# Side-chain edits to a minibinder against a CHRD domain-containing protein

## The starting design

The target is a CHRD domain-containing protein from Flavobacteriaceae, possibly one domain of it, and the binder has 67 residues. All structures and outcomes here are computational predictions, not assay results.

Target sequence: MKKYTLLFLASMLVFVSGCGKDEFPPLDPAKSRVYSLSPVANSKISGTVTFTKNDDGTTTVLIELSGSSTDVHPAFIRLGKTGSNGEIVITLEPIDCDCESGISIVKTLDDGTPITFDELVKYEAYITIHQNKDHLEVIILQGNIGNSSN

Starting binder: DIILIIYVNIKYKIYQKTKPIMQEEMKKLAKKGGKGSKNMIRMMLRMQQAMQNQMEIQKKLVKKLLQ

Backbone model:
Amino acid sequence: MKKYTLLFLASMLVFVSGCGKDEFPPLDPAKSRVYSLSPVANSKISGTVTFTKNDDGTTTVLIELSGSSTDVHPAFIRLGKTGSNGEIVITLEPIDCDCESGISIVKTLDDGTPITFDELVKYEAYITIHQNKDHLEVIILQGNIGNSSN
Amino acid sequence: DIILIIYVNIKYKIYQKTKPIMQEEMKKLAKKGGKGSKNMIRMMLRMQQAMQNQMEIQKKLVKKLLQ
Repeated sequence: MKKYTLLFLASMLVFVSGCGKDEFPPLDPAKSRVYSLSPVANSKISGTVTFTKNDDGTTTVLIELSGSSTDVHPAFIRLGKTGSNGEIVITLEPIDCDCESGISIVKTLDDGTPITFDELVKYEAYITIHQNKDHLEVIILQGNIGNSSN
Repeated sequence: DIILIIYVNIKYKIYQKTKPIMQEEMKKLAKKGGKGSKNMIRMMLRMQQAMQNQMEIQKKLVKKLLQ
């Protein structure tokens, strides 16, 4: 019930501004990026990652998986391109098994260095999603992001 | 005019209080799971960006009125 009250109030903010619509528009491509995640050999899971620019300098990172899973999947952003065994620079929230979604609010690298949406979408990096905490050597999905995706 | 400026300032206060609550709710939905939760997360992300864009436009208008 409380979440519906929040959504109602948020809707009224948009609606009162004269839009007149009950639906929310698609994400603005100037403030969002979508990257595809590819299965690693023998994996049948696919997915996407969406970066959304927040007005407080943070980036919302939404990972959505498609396919059955029974594990909690650790997720990381690494330097370089897929296959390069790059250094982990951002640890993301893991994706819970039945949820197939993970949300992280990114403000800094793991070492504390600030990073914005505009920097992140130009970063030479890739995302890895792993089988579970006990088998971090097993990557199930990965994909290039930022400048690595060009 | 003064009434519009007061109105936009009230909306901005509500927006600032609502924003962190929406982010926390999306995080809770991501950990809860289910098909309904995925759809709600997508809708809330779109709603948050729409609110953000609307507040940017209205703040620029108020700034021009005060010049």

The binder has two helices. Helix 1 lies against the target's hydrophobic N-terminal segment and strand residues I103 and I105, and its K19 forms a salt bridge with target D55. Helix 2 runs along the target's F24–D28 loop and neighbouring strands, with binder K38, R42 and E56 pairing with target E100, E64 and K31, respectively.

Each trial edits the working design, the best so far, and is compared with it. Edited positions always belong to the binder.

## Polar contacts and the middle of helix 2

Trial 1 evaluates T to V at position 18, K to N at 27, N to Y at 53 and Q to M at 58, and the predicted binder is far looser. Binder T18 only grazes the target, but K27 rests on target I103, while N53 and Q58 hydrogen-bond to target K31 and S17. Losing those polar partners may matter, though the variant has no reliable pose to inspect.

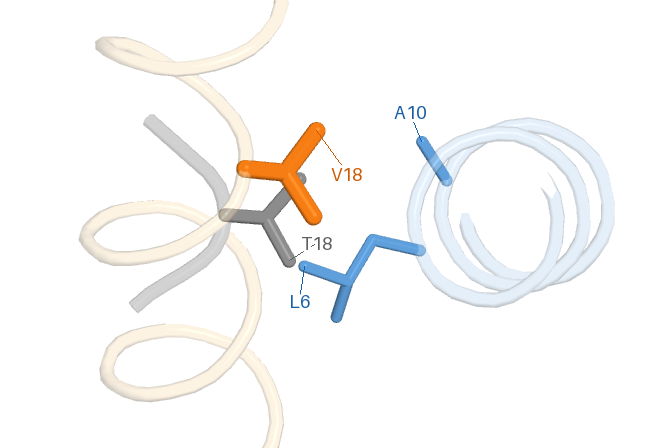
T to V at position 18 near target L6 and A10, with the old side chain gray, the new one orange and target residues blue. Throughout, dashed lines are the polar contacts of just the one model drawn; the text goes by what most predictions agree on, which may be fewer bonds.

In trial 2, placing E to A at position 25, K to M at 38, R to V at 42 and R to Y at 46 in the working design shifts predicted binding sharply downward. No dependable pose emerges. The edits remove the charges that pair with target E100 and E64, a plausible cause, but also disturb packing on target K3 and P25–L27.

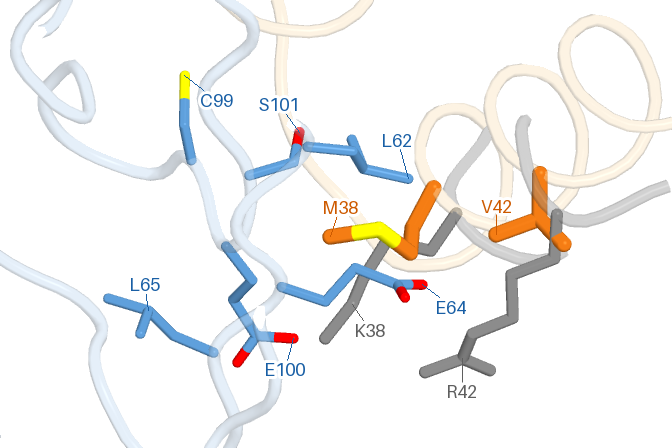
K to M at position 38 and R to V at 42, with target E64, L65 and E100.

Trial 3 combines K to R at position 38, M to I at 40, Q to K at 52 and Q to R at 54; the modelled outcome is much looser binding. Placement is again uncertain. Position 38 keeps its charge, so the fault may lie in arginine's shape or elsewhere, such as replacing binder Q52, which hydrogen-bonds to the backbone of target K53 and D55.

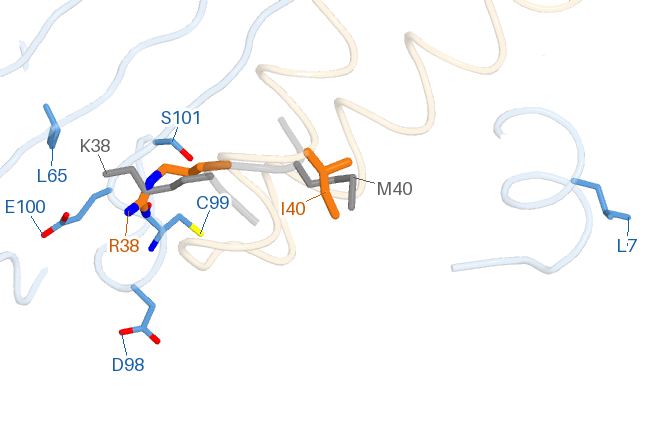
K to R at position 38 and M to I at 40, with target L7, L65 and E100.

Trial 4, L to W at position 45 and R to I at 46, is predicted to hurt binding. Tryptophan keeps leucine's contact with target L62, reaches L27 and T50, and hydrogen-bonds to T52. Isoleucine, however, gives up arginine's packing on target P25–L27, and binder Q49 loses its backbone bond to target D28. Losses along the loop may outweigh the gains on the strands.

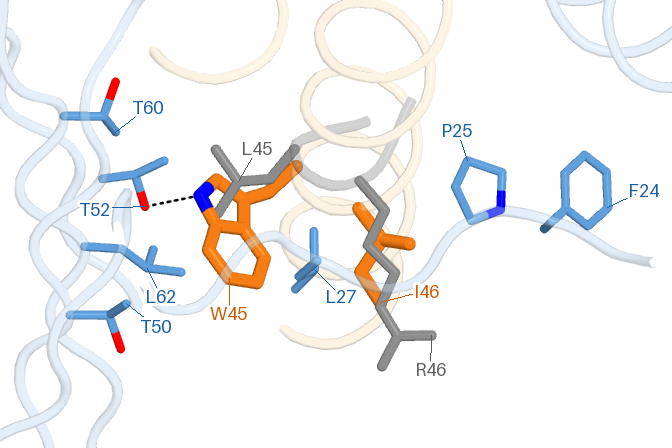
L to W at position 45 and R to I at 46, with target P25, L27, T52 and L62.

## Helix 1 and the target's N-terminal segment

Trial 5 makes K to N at position 11 and Q to E at 23, and scores better than the working design in predicted binding. Position 11 trades a hydrogen bond to target S17 for a glancing contact with M12, and position 23 eases off target I105. The pose shifts, and these lighter contacts do not explain the gain. Both edits are carried forward.

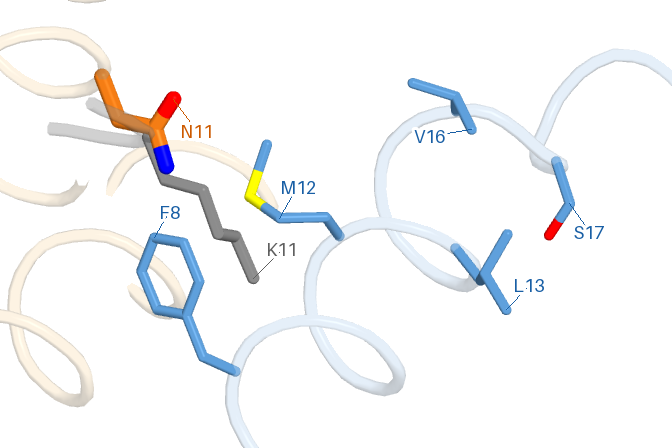
K to N at position 11, with target M12 and S17.

Trial 6 tests N to H at position 11 and A to W at 50, yielding a looser binder in the model. Histidine engages target S11 and F15. Where alanine just reaches target P25, tryptophan covers M12, V16, F24 and P25. Yet the binder moves and its L45 leaves target T52 and T60, suggesting that added bulk displaces useful packing.

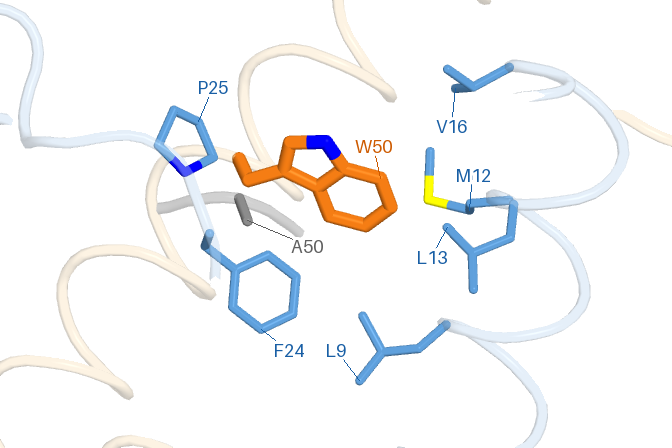
A to W at position 50, with target M12, V16, F24 and P25.

In trial 7, K to R at position 19 and Q to L at 54 shift predicted binding unfavorably. Arginine keeps the salt bridge to target D55 and adds one to D56. Leucine packs on target M12 and F15 but cannot make glutamine's hydrogen bond to S11. That loss or the accompanying change of pose could be responsible.

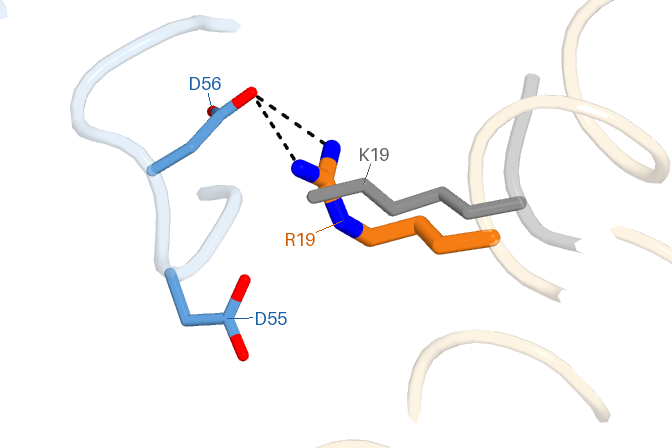
K to R at position 19, with target D55 and D56.

## Helix 2 beside the target's loops

Trial 8 brings V to S at position 8, K to Q at 38, M to V at 43 and M to I at 51; binding is expected to be looser. Positions 8, 43 and 51 retain their contacts with target F8, F24 and F15. Glutamine keeps the backbone bond to target L65 and finds others at E100 and S101, but the salt bridge is gone. Binder L45 also leaves target T52 and T60, so either loss may contribute.

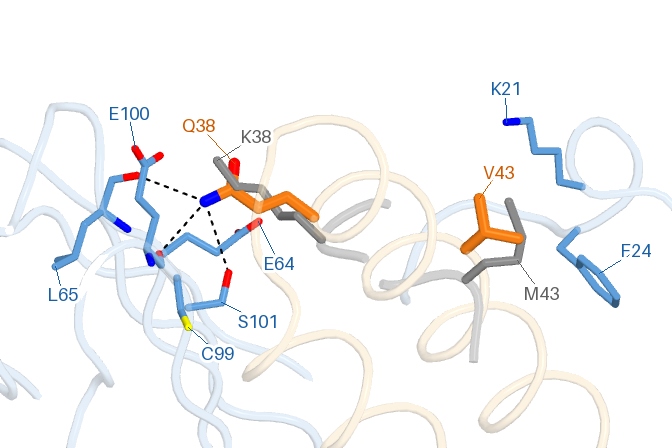
K to Q at position 38 and M to V at 43, with target F24, L65, E100 and S101.

Trial 9, M to I at position 22, S to A at 37, R to Q at 46 and A to F at 50, is predicted to help binding. Position 22 stays clear of the target, while alanine settles against target C99, which serine only brushes. Glutamine keeps target L27 but releases F24 and P26, and phenylalanine packs on F24 and P25. Better nonpolar packing is a possible reason, although no edit is isolated. All four are carried forward.

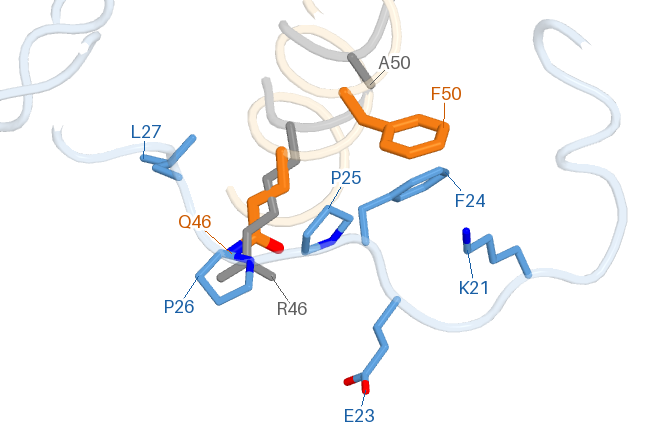
R to Q at position 46 and A to F at 50, with target F24, P25, P26 and L27.

## The helix ends and the core of the interface

Trial 10 makes L to I at position 61 and K to E at 64, and predicted binding is equivalent. Neither position, near the end of helix 2, holds a stable target contact before or after, which probably explains the tolerance of a charge reversal. The edits are not kept.

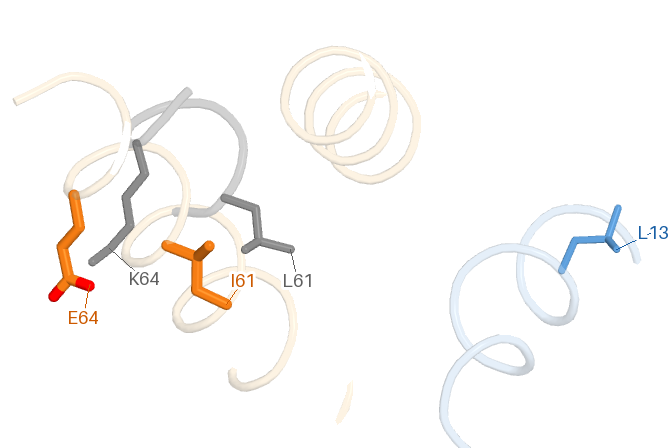
L to I at position 61 and K to E at 64, with target L13.

Trial 11 evaluates K to L at position 38, L to M at 45, Q to E at 48 and Q to R at 58, and the predicted binder is far looser. It cannot be placed with confidence. Binder Q48 and Q58 are marginal contacts, whereas L45 sits against target L27, T52, T60 and L62. Leucine at 38 offers neither lysine's charge nor its side-chain hydrogen bond, making positions 38 and 45 the likelier causes.

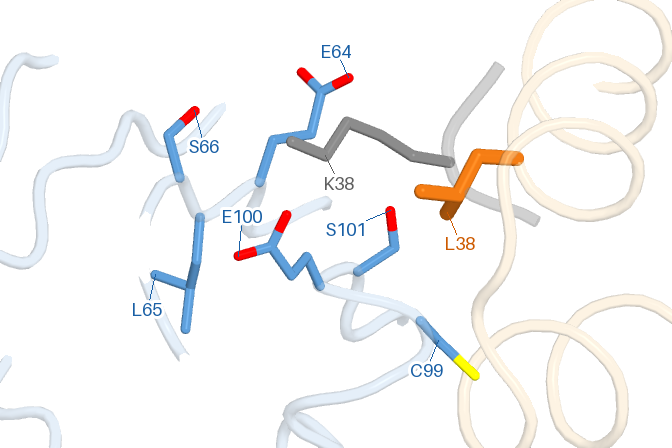
K to L at position 38, with the variant laid onto the earlier pose beside target L65 and E100.

In trial 12, I to K at position 14 and G to S at 33 move predicted binding downward. Position 14 remains off the target. Serine packs on target D98, where glycine only skims C99, and binder A37 loses its contact with C99. A side chain at the end of helix 1 may crowd this loop, despite a new salt bridge from binder K31 to target D96.

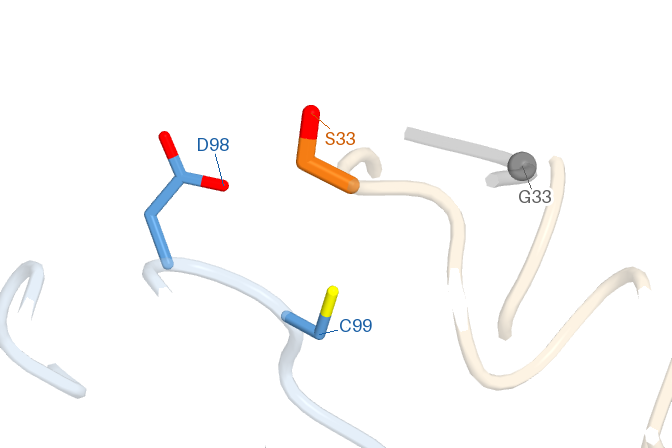
G to S at position 33, with the old binder laid onto the new pose beside target D98 and C99.

Trial 13 pairs D to L at position 1 with L to D at 61; the modelled outcome is looser binding. Neither original residue holds the target, and the new aspartate only grazes target Y4 in a shifted pose. Contacts do not explain the result, though aspartate's poor fit to helices could play a part.

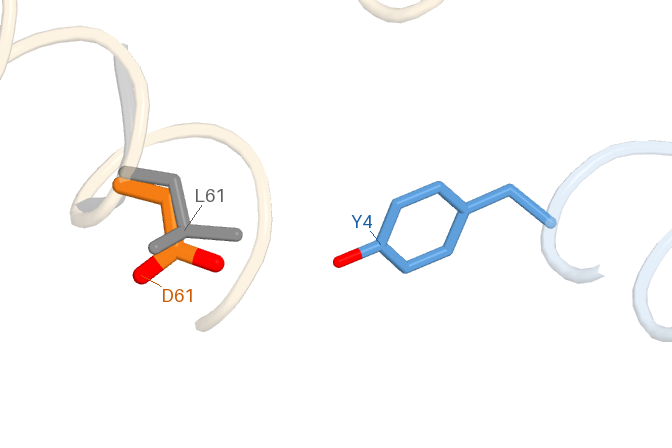
L to D at position 61, with the old binder laid onto the new pose beside target Y4.

Trial 14, with K to R at positions 32 and 35, Q to R at 49 and L to I at 61, is predicted to hurt binding severely. No reliable pose results. The lysines lie at the fringe, near target C99 and D98, and isoleucine at 61 is tolerated in trial 10. Suspicion falls on replacing binder Q49, which packs on target L27 and D28 and hydrogen-bonds to the D28 backbone.

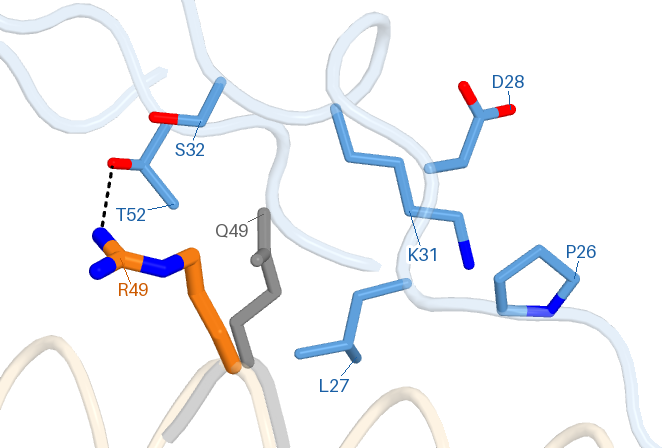
Q to R at position 49, with target L27, D28 and K31.

Trial 15 makes K to H at position 19 and I to T at 41, and predicted binding is far worse. Lysine bridges target D55 and D56 in the working design, while the shorter, mostly neutral histidine engages neither. Position 41 stays in light contact with target L62 and S101. The pose shifts and binder E56 comes close to target D55, so lost attraction and added repulsion probably both count.

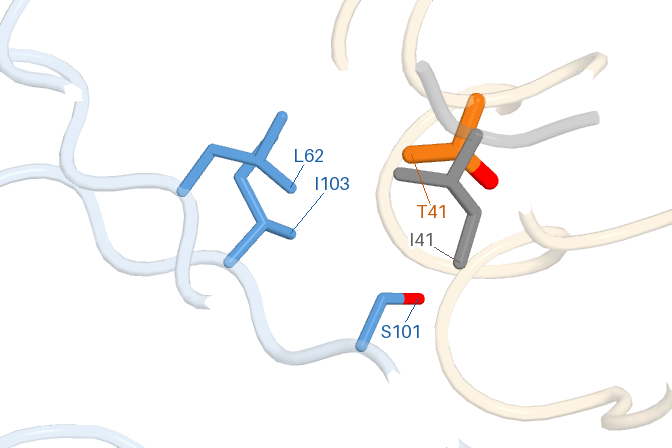
I to T at position 41, with target L62, S101 and I103.

Trial 16 tests I to F at position 3 and K to E at 64, giving a binder predicted to be about as tight as the working design. Neither the old nor the new side chains make lasting target contacts, consistent with the lack of effect. Neither edit is kept.

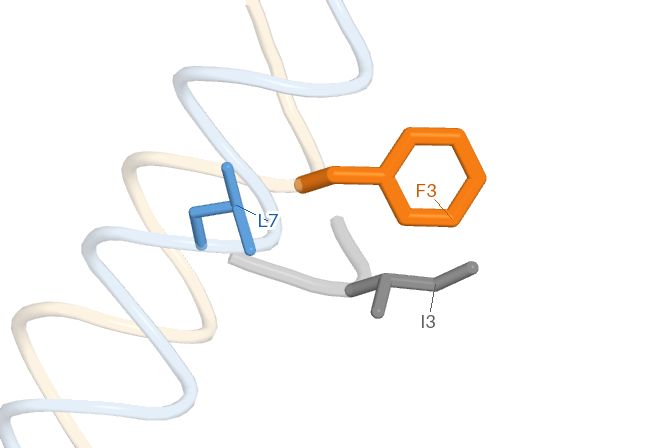
I to F at position 3, with target L7.

## Positions facing target P25 and D55

In trial 17, N to Q at position 11 and F to H at 50 leave predicted binding about where it is. Position 11 loses a faint contact with target L13. Histidine keeps target P25 but not F24, suggesting that the F24 contact is dispensable here. The working design is unchanged.

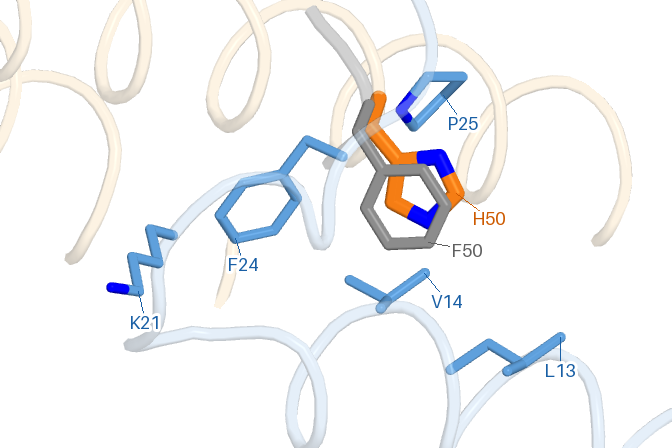
F to H at position 50, with target F24 and P25.

Trial 18 combines N to K at position 11, K to N at 28, Q to R at 46 and Q to E at 52; binding is expected to be looser. The new residues at 11 and 28 are off the target, and arginine regains target F24 and P26. Glutamate keeps the backbone bond to target D55 but loses the one to K53 and brings like charges together. The pose shifts and binder Y15 leaves target D55, as repulsion there might cause.

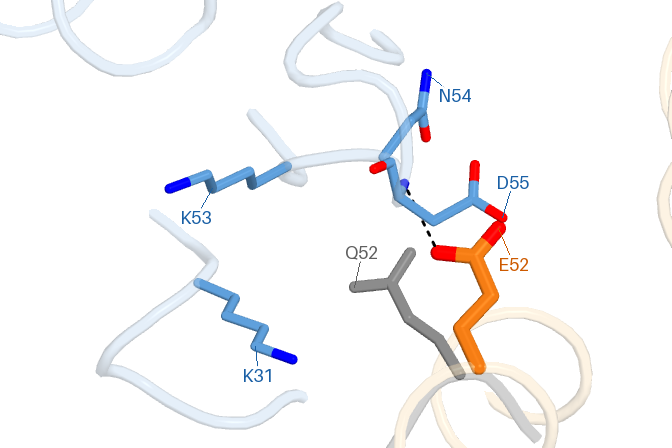
Q to E at position 52, with target K53, N54 and D55.

Trial 19, I to Q at position 3, E to D at 23, K to R at 31 and F to N at 50, appears neutral in predicted binding. Position 3 stays off the target and 31 remains peripheral. Aspartate retains target I105 without glutamate's close approach to D56, and asparagine keeps P25 but not F24. In the shifted pose, binder K19 loses its bridge to target D55, so small gains and losses may cancel. The edits are not kept.

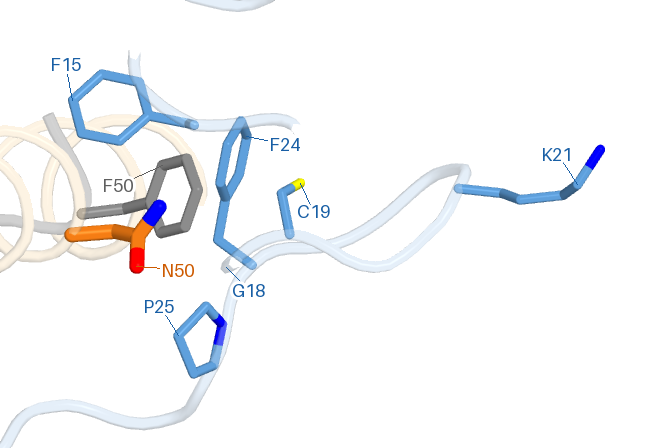
F to N at position 50, with target F24 and P25.

## The final design

The best design comes from trial 9 and carries N11, I22, E23, A37, Q46 and F50. It is predicted to bind far better than the start, with a confidently modelled interface.

Final binder: DIILIIYVNINYKIYQKTKPIIEEEMKKLAKKGGKGAKNMIRMMLQMQQFMQNQMEIQKKLVKKLLQ

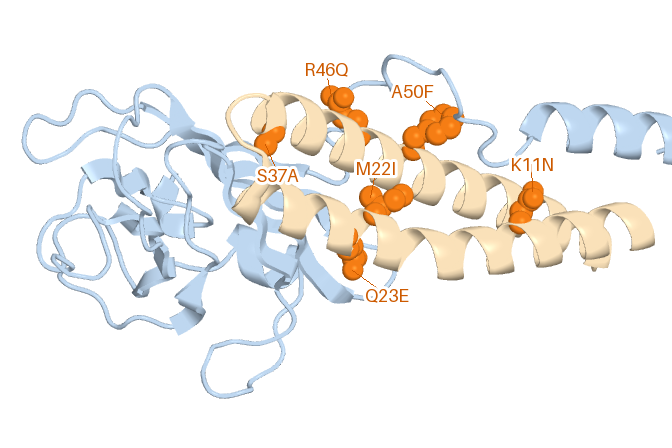
The final complex, with the target pale blue, the binder pale orange and side chains that differ from the start as orange spheres.

## What the target wants from a binder

Because every trial combines edits, preferences at single positions are inferences. The predictions favor positive charges facing the target's acidic residues: binder K19 at D55 and D56, K38 at E100, and R42 at E64. Every variant replacing K19 or K38 fares worse in the model, even with arginine, so lysine is the safer choice.

They also favor neutral hydrogen-bonding side chains along the loops: binder Q49 at the target D28 backbone, Q52 at the K53 and D55 backbone, and Y15 at D55. Binder N53 and E56 complement target K31.

For packing, the predictions favor binder L45 against target L27, T52, T60 and L62, M43 and M47 against F24, and small residues at 33 and 37 near C99. Position 50 accepts phenylalanine, histidine or asparagine against target P25, while positions 3 and 64 tolerate the changes tried.

The predictions argue against charged residues at 49 or 52, tryptophan at 45 or 50, and aspartate at 61. Extra contacts alone are a poor guide, since several variants that gain them are predicted to bind more loosely.